Engineer: This site mixes greasy helical surface with charged side chains, so a binder must cover the one while accommodating the other. What are we starting with?

The target, a 14-3-3 domain-containing protein from Bdelloidea: MRNQPNSLIANTNDGIGLGINSKKSTFTVEDHIFRARLAEKALRYEDMLVQMRNVLDLKKKLTADERNLLVVAYKNAVTTRRTAIRHLSVYCKKLDEAKLTQICEQYREEIANELWNLCQELLSNT

The starting nanobody: EVQLVESGGGLVQAGGSLRLSCVASGIDLELLTAAWYRQPPGNERDWVATIVLDRIKYADSVKGRFTVSRDNAKNTLYLQMNSLEPEDTATYYCWDIVNMIWGQGTLVTVSS

Co-folded model of the target and the binder:
Amino acid sequence: MRNQPNSLIANTNDGIGLGINSKKSTFTVEDHIFRARLAEKALRYEDMLVQMRNVLDLKKKLTADERNLLVVAYKNAVTTRRTAIRHLSVYCKKLDEAKLTQICEQYREEIANELWNLCQELLSNT
Amino acid sequence: EVQLVESGGGLVQAGGSLRLSCVASGIDLELLTAAWYRQPPGNERDWVATIVLDRIKYADSVKGRFTVSRDNAKNTLYLQMNSLEPEDTATYYCWDIVNMIWGQGTLVTVSS
């Protein structure tokens, strides 16, 4: 049951359209770093990246340790997309119905868009 | 383990052309997320181009003169450099975005 049925669909996107829309305006830099470390321990690298983006919003220069966390988050997010594309590239070739092949290739292209955006962001922020 | 080896640098006159190679091992080139960078003598490394799957983006300073391509059979990424200028003098590197690995680079010198 949704309590905002007609909110404007304005995607404020800190990343590649992952639908993460949380702003933790009361968190300090140290709070975001701790949450990023928790996300790393939990193997939740999308969440980790969200926290590190919030750190970038609050300070100009990262320490070496903070930069390493950001790099770890990006590396894992990029690797996930490359793996997904590899699996779909094999799977799409096995389909022998044109419509299913088109759906498969479109989905792979959506992930390729995510990959592109992550790589551009990584290069910009590191 | 991913390894990238650049080659093809040398001395060339202004207005000339040169093709650099980056041979990849330990990764399927089709999935390579890579960039070309260059480091002019005494300066920082500058981004030249990015290639991710079939998408390529160029720095404004090289757009229209440089072209990235790949040969999957040879597992090799290329940088074709045309209309070279003295300002293009640099050591050129290919860079694996994910593994953050540089090669040794290949020196391009453009004489006026």

Analyst: Every structure and outcome here is a computed prediction, not a measurement. Numbering runs sequentially along each chain, without an antibody scheme. Swapped residues are always the nanobody's, and their partners are the target's.

Engineer: Take K57E/M100R. In CDR2, K57 lies against W116; in CDR3, M100 touches V71 and L122.

Analyst: The mutant ranks about level with the start, which remains the baseline. E57 keeps W116 and hydrogen-bonds to Q120, while R100 trades L122 for a hydrogen bond to T126. Gains and losses may cancel.

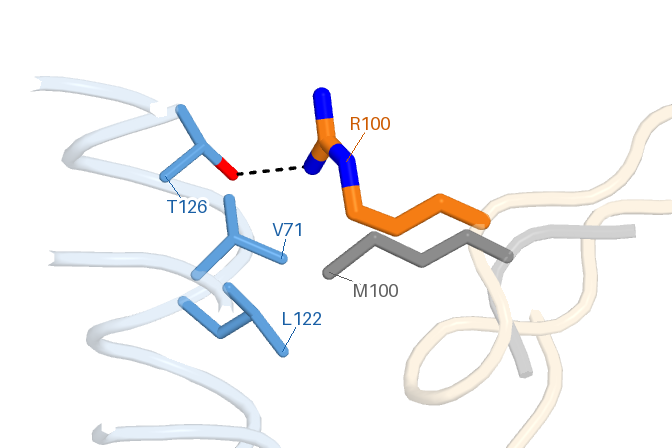
M100R beside target V71, L122 and T126, with the old side chain gray, the new orange and the target blue. These views use one predicted model apiece and draw its polar contacts as dashes; the discussion ignores those that don't recur across predictions.

Engineer: What about L31R/I56L? L31 in CDR1 rests on R86, and I56 grazes W116.

Analyst: It ranks worse. R31 gains a backbone hydrogen bond to R82 but brings positive charge near R86, a plausible penalty. L56 stays peripheral.

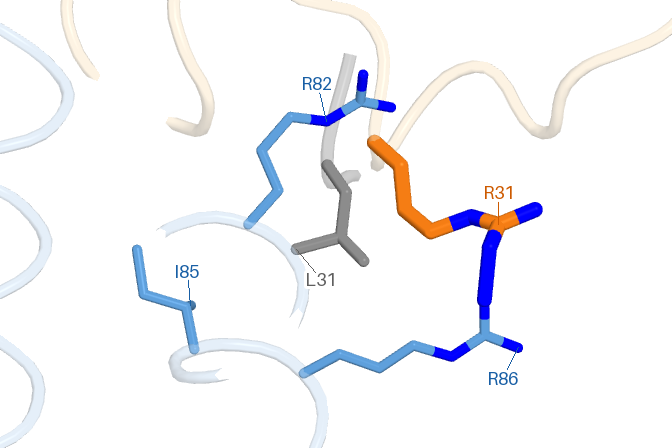
L31R near target R82, I85 and R86.

Engineer: And T33P/M100R? T33 in CDR1 contacts R82, L115 and C119.

Analyst: This outperforms the start in silico and becomes the baseline. P33 retains R82 and C119, R100 again bonds to T126, and the nanobody's N99 bonds to K75. Proline may stiffen the loop usefully. M100R brought no gain earlier, but K57E could have masked one.

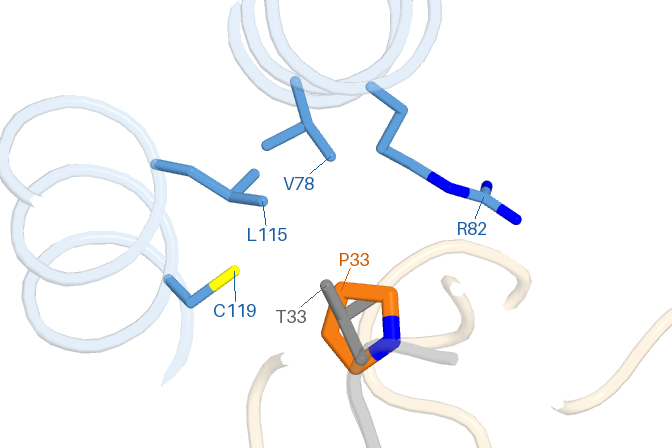
T33P among target V78, R82, L115 and C119.

Engineer: How does R55P/I56L fare? R55 in CDR2 forms a salt bridge with E109, hydrogen-bonds to N113 and lies along W116.

Analyst: Far worse, with no reliable binding arrangement predicted. Proline cannot supply those polar contacts and may distort the loop, though L56 could contribute.

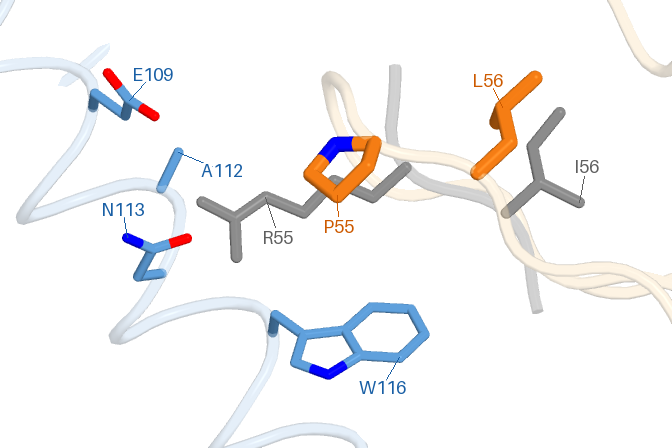
R55P/I56L with target E109, A112, N113 and W116.

Engineer: Consider L32A/A34L in CDR1. L32 only brushes R82, and A34 has no consistent partner.

Analyst: The pair is predicted to be advantageous and is carried forward. Neither gains a contact, and N99's bond to K75 disappears, so the interface doesn't explain it. Packing within the nanobody might.

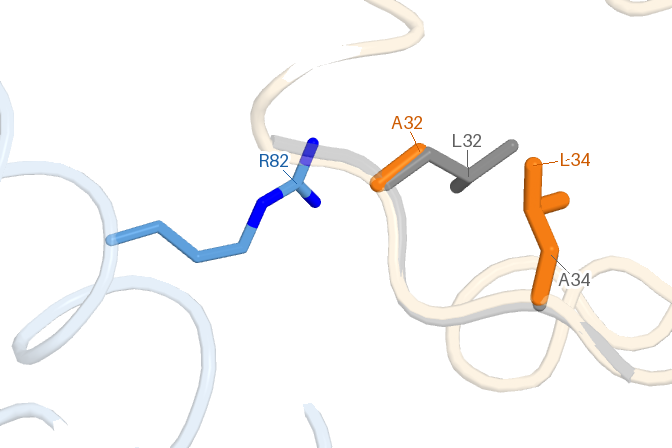
L32A/A34L with target R82.

Engineer: What of L31P/R55G? L31 now bonds to R82 through its backbone besides touching R86, and R55 still holds E109, N113 and W116.

Analyst: It is predicted to be severely damaging, and no dependable complex emerges. Glycine removes the side chain at 55, while proline restricts the backbone at 31. Either could be responsible.

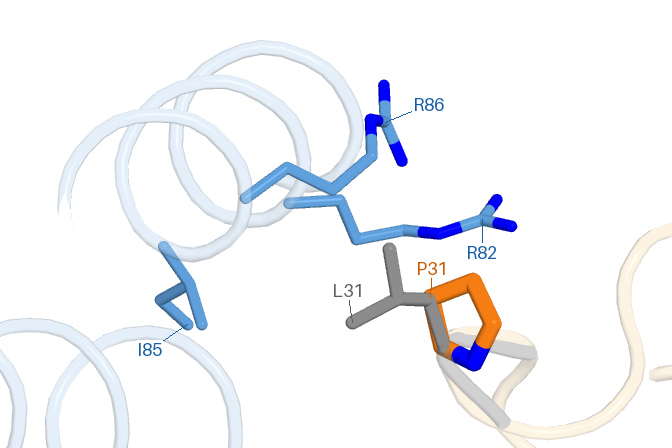
L31P near target R82, I85 and R86.

Engineer: Then P33Q/V52Y? P33 meets R82 and C119; V52 in CDR2 nestles against L115, W116 and C119.

Analyst: That ranks far worse. Q33 hydrogen-bonds to R82 and reaches L115, but Y52 keeps only W116, and the nanobody's I97 loses L122. Larger side chains probably crowd this hydrophobic patch.

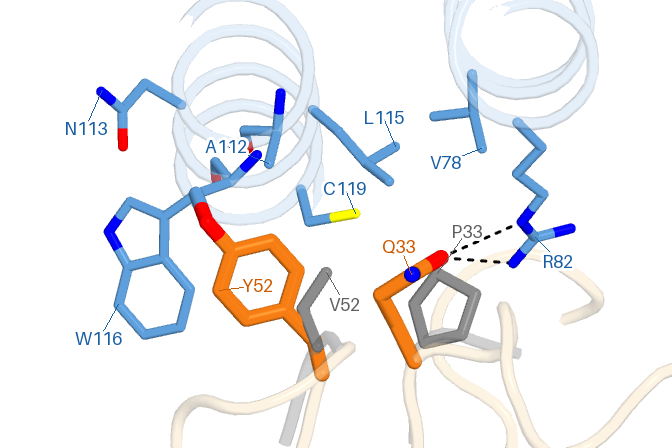
P33Q/V52Y with target R82, L115, W116 and C119.

Engineer: In CDR3, N99 skims K75, while R100 contacts V71 and T126. What does N99G/R100M do?

Analyst: It underperforms the baseline in silico. M100 keeps V71 without the T126 hydrogen bond, and G99 remains marginal. The lost polar group or a looser loop could explain it.

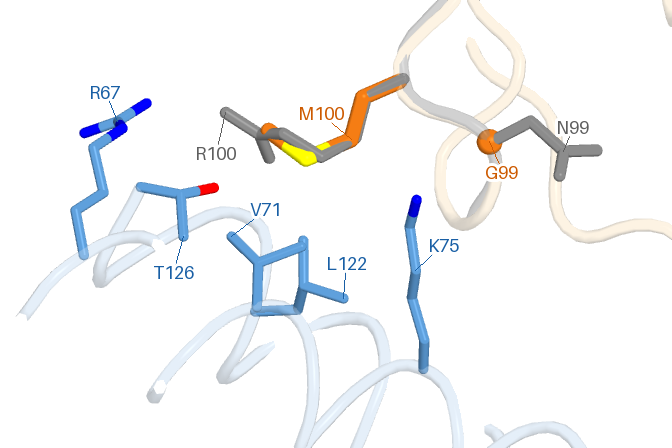
N99G/R100M with target V71, K75 and T126.

Engineer: And D28E/R100Q? D28 in CDR1 sits at the fringe of R82 and R86.

Analyst: The swaps are predicted to be tolerated, leaving the baseline unchanged. E28 forms a salt bridge with R86; Q100 keeps V71 and hydrogen-bonds to R67. Position 100 may not need a charge.

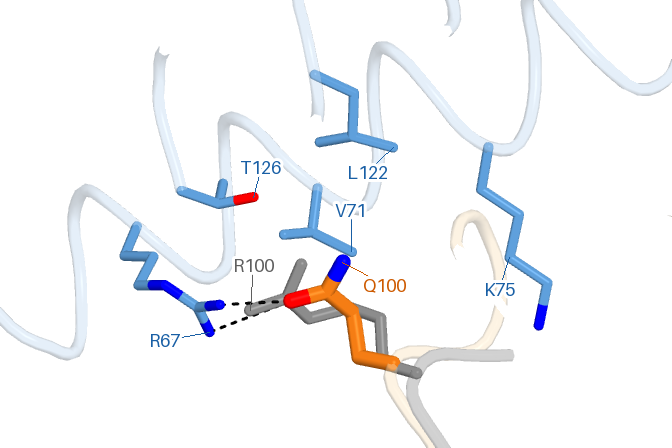
R100Q near target R67, V71 and T126.

Engineer: How about I97M/V98I in CDR3? I97 covers L122 and L123, and V98 covers K75 and V78.

Analyst: The ranking hardly moves, so neither is kept. Both retain their partners and M97 adds C119, while R100 loses its T126 bond. Slightly larger hydrophobic residues seem to fit.

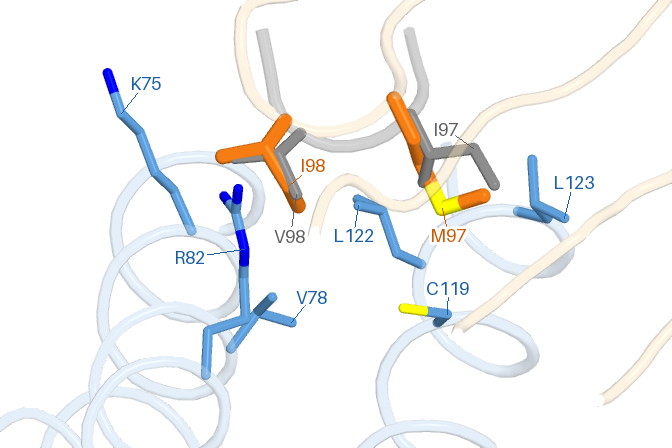
I97M/V98I with target K75, V78, C119, L122 and L123.

Engineer: Suppose I97V/N99Y, changing that leucine contact and the residue skimming K75.

Analyst: The mutant is predicted to bind more weakly. V97 still touches both leucines, and Y99 finds no stable partner. Valine may fill the space less well, but the contacts don't settle it.

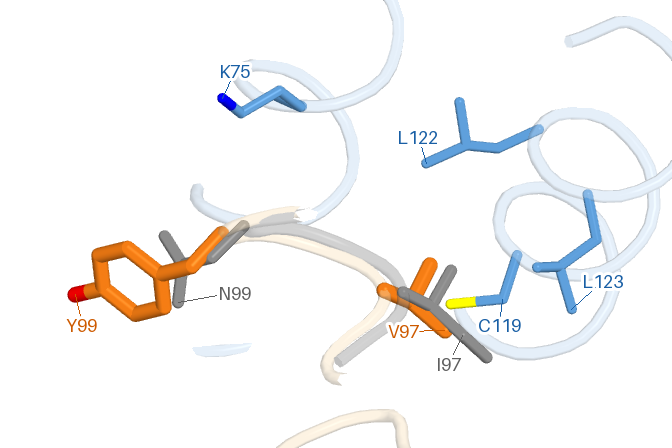
I97V/N99Y with target K75, C119, L122 and L123.

Engineer: What happens with R55Y/I56R, replacing the E109 salt bridge and the residue grazing W116?

Analyst: It ties, roughly, and the baseline stays. Y55 hydrogen-bonds to E109 and lies against A112, N113 and W116, while R56 hardly engages. A large side chain with a polar tip can apparently stand in for arginine.

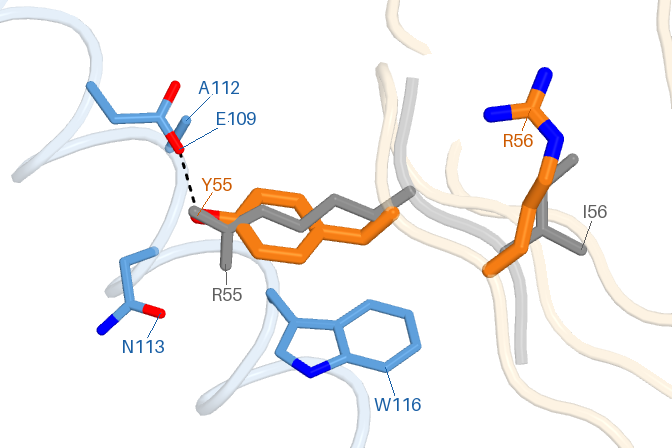
R55Y/I56R with target E109, A112, N113 and W116.

Engineer: And A32D/W95I? A32 just reaches R82, as W95 in CDR3 does L123.

Analyst: It is markedly inferior by the score. D32 makes a salt bridge with R82, but L31's backbone bond and P33's contact with that arginine vanish. I95 has no lasting partner. Aspartate may divert R82, or losing tryptophan may undermine the loops.

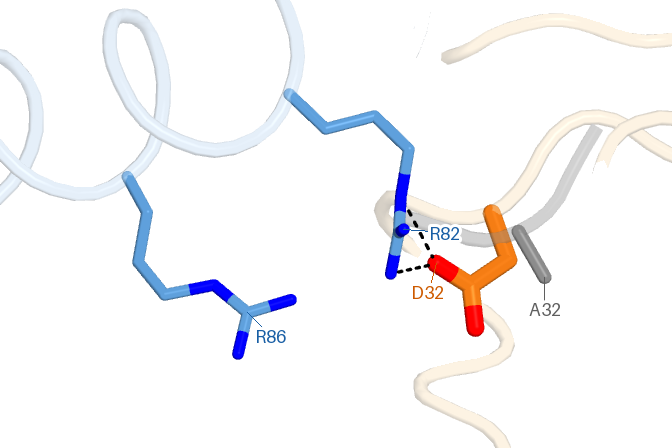
A32D near target R82 and R86.

Engineer: Take L53I/R100L. L53 in CDR2 sits on A112 and L115, and R100 on V71 and T126.

Analyst: Predicted binding is much weaker. I53 exchanges A112 for I85, and L100 keeps only V71. Like methionine, leucine cannot offer a side-chain hydrogen bond there, though the shift at 53 may also matter.

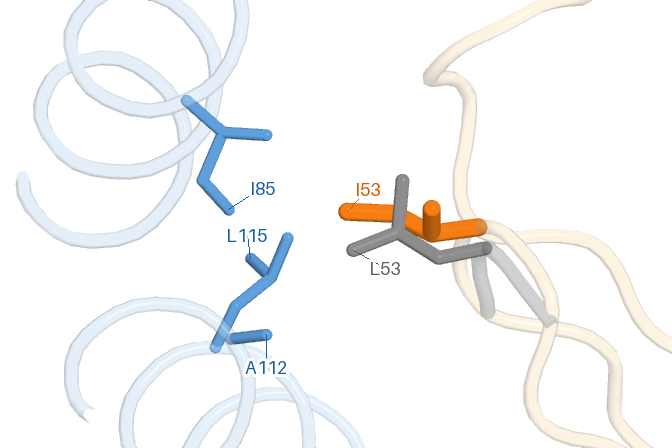
L53I among target I85, A112 and L115.

Engineer: What about L31R/V98T, where L31 engages R82 and R86, and V98 touches K75 and V78?

Analyst: It ranks far worse. R31 loses the backbone bond and R86, while T98 keeps only V78. Arginine likely suits this positive patch poorly, and threonine makes a greasy contact more polar.

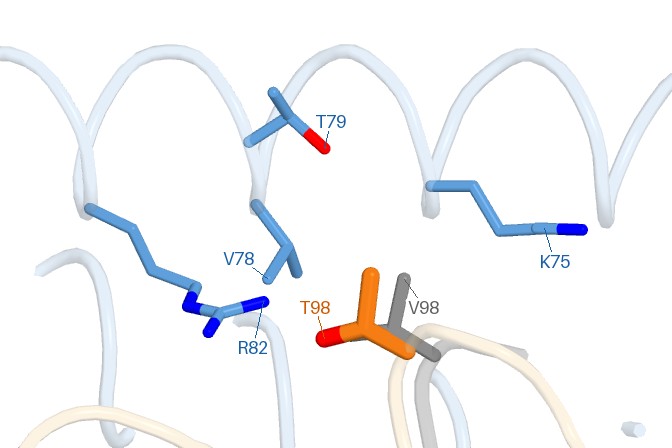
V98T beside target K75, V78, T79 and R82.

Engineer: And D28H/R100L, altering the acid near R82 and R86 and the residue bonded to T126?

Analyst: It underperforms badly in silico. H28 only brushes R82, and L100 again holds V71 alone. Two large drops cast suspicion on leucine, although removing an acid near two arginines could also hurt.

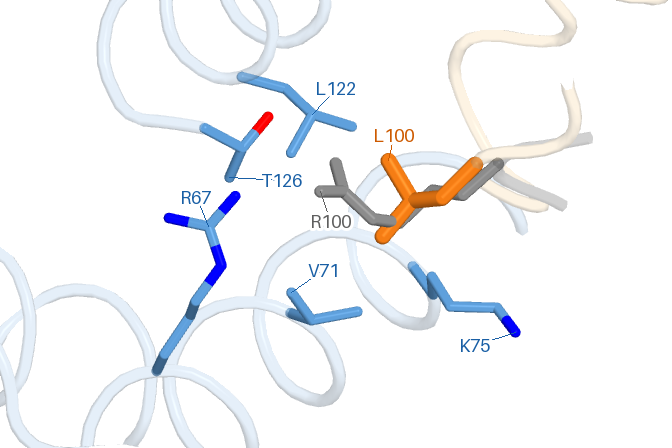
R100L near target R67, V71 and T126.

Engineer: How does A32R/P33G compare? A32 borders R82, and P33 touches R82 and C119.

Analyst: It ranks worse. R32 presses like charge against R82, G33 scarcely reaches C119, and L31's backbone bond is lost. Repulsion and added flexibility are both plausible causes.

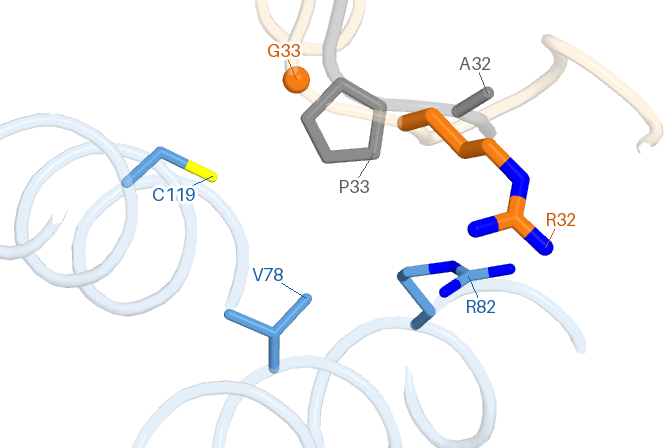
A32R/P33G with target V78, R82 and C119.

Engineer: Consider L29F/L31T in CDR1. L29 has no regular partner, while L31 contacts R82 and R86.

Analyst: This is superior by the score and becomes the baseline. T31 keeps the backbone bond, adds another hydrogen bond to R82 and lies against both arginines. The nanobody's D28 gains a backbone bond to R82, and L53 reaches I85. A small hydroxyl seems to suit this patch, though F29, still without a partner, may help shape the loop.

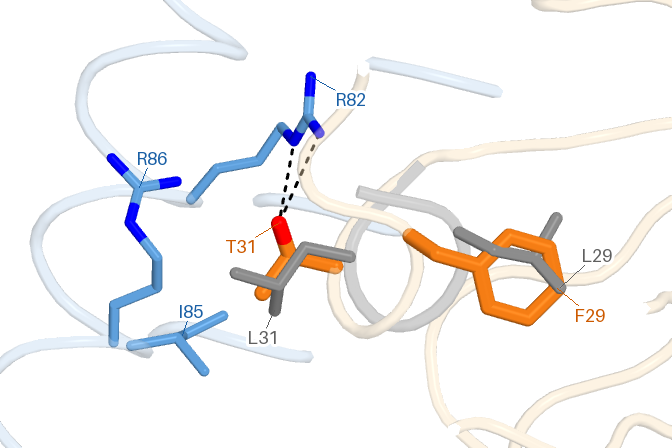
L29F/L31T with target R82, I85 and R86.

Engineer: Which design comes out best overall?

Analyst: That one, carrying L29F/L31T/L32A/T33P/A34L/M100R. It ranks far better than the start, with a confidently predicted interface.

Its sequence: EVQLVESGGGLVQAGGSLRLSCVASGIDFETAPLAWYRQPPGNERDWVATIVLDRIKYADSVKGRFTVSRDNAKNTLYLQMNSLEPEDTATYYCWDIVNRIWGQGTLVTVSS

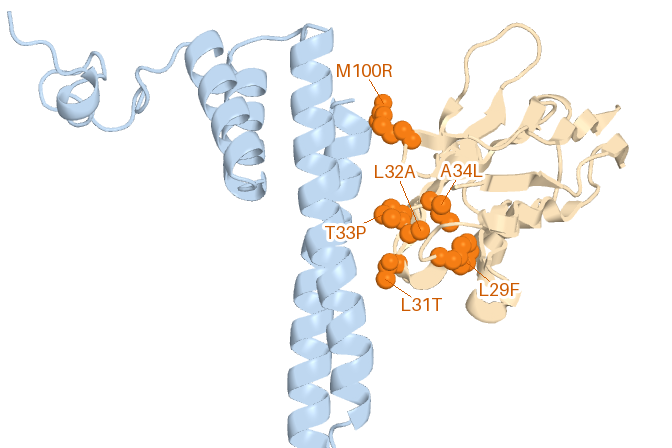
The final complex, target pale blue and nanobody pale orange, with changed side chains as orange spheres.

Engineer: So what does this target want from a binder?

Analyst: The swaps came in pairs, so individual preferences are inferences. The predictions favor compact hydrophobic residues, P33, V52 and L53, over the patch around target L115, W116 and C119. Positions 97 and 98 suit medium-sized hydrophobic side chains against target L122, L123 and V78.

Around that core, they favor an acid at 28 and threonine at 31 facing target R82 and R86, arginine or tyrosine at 55 reaching target E109, and a long polar residue, arginine or glutamine, at 100.

They disfavor arginine at 31, either charge at 32, bulk at 52, proline or glycine at 55, and leucine at 100. A new salt bridge alone is no assurance of a better ranking.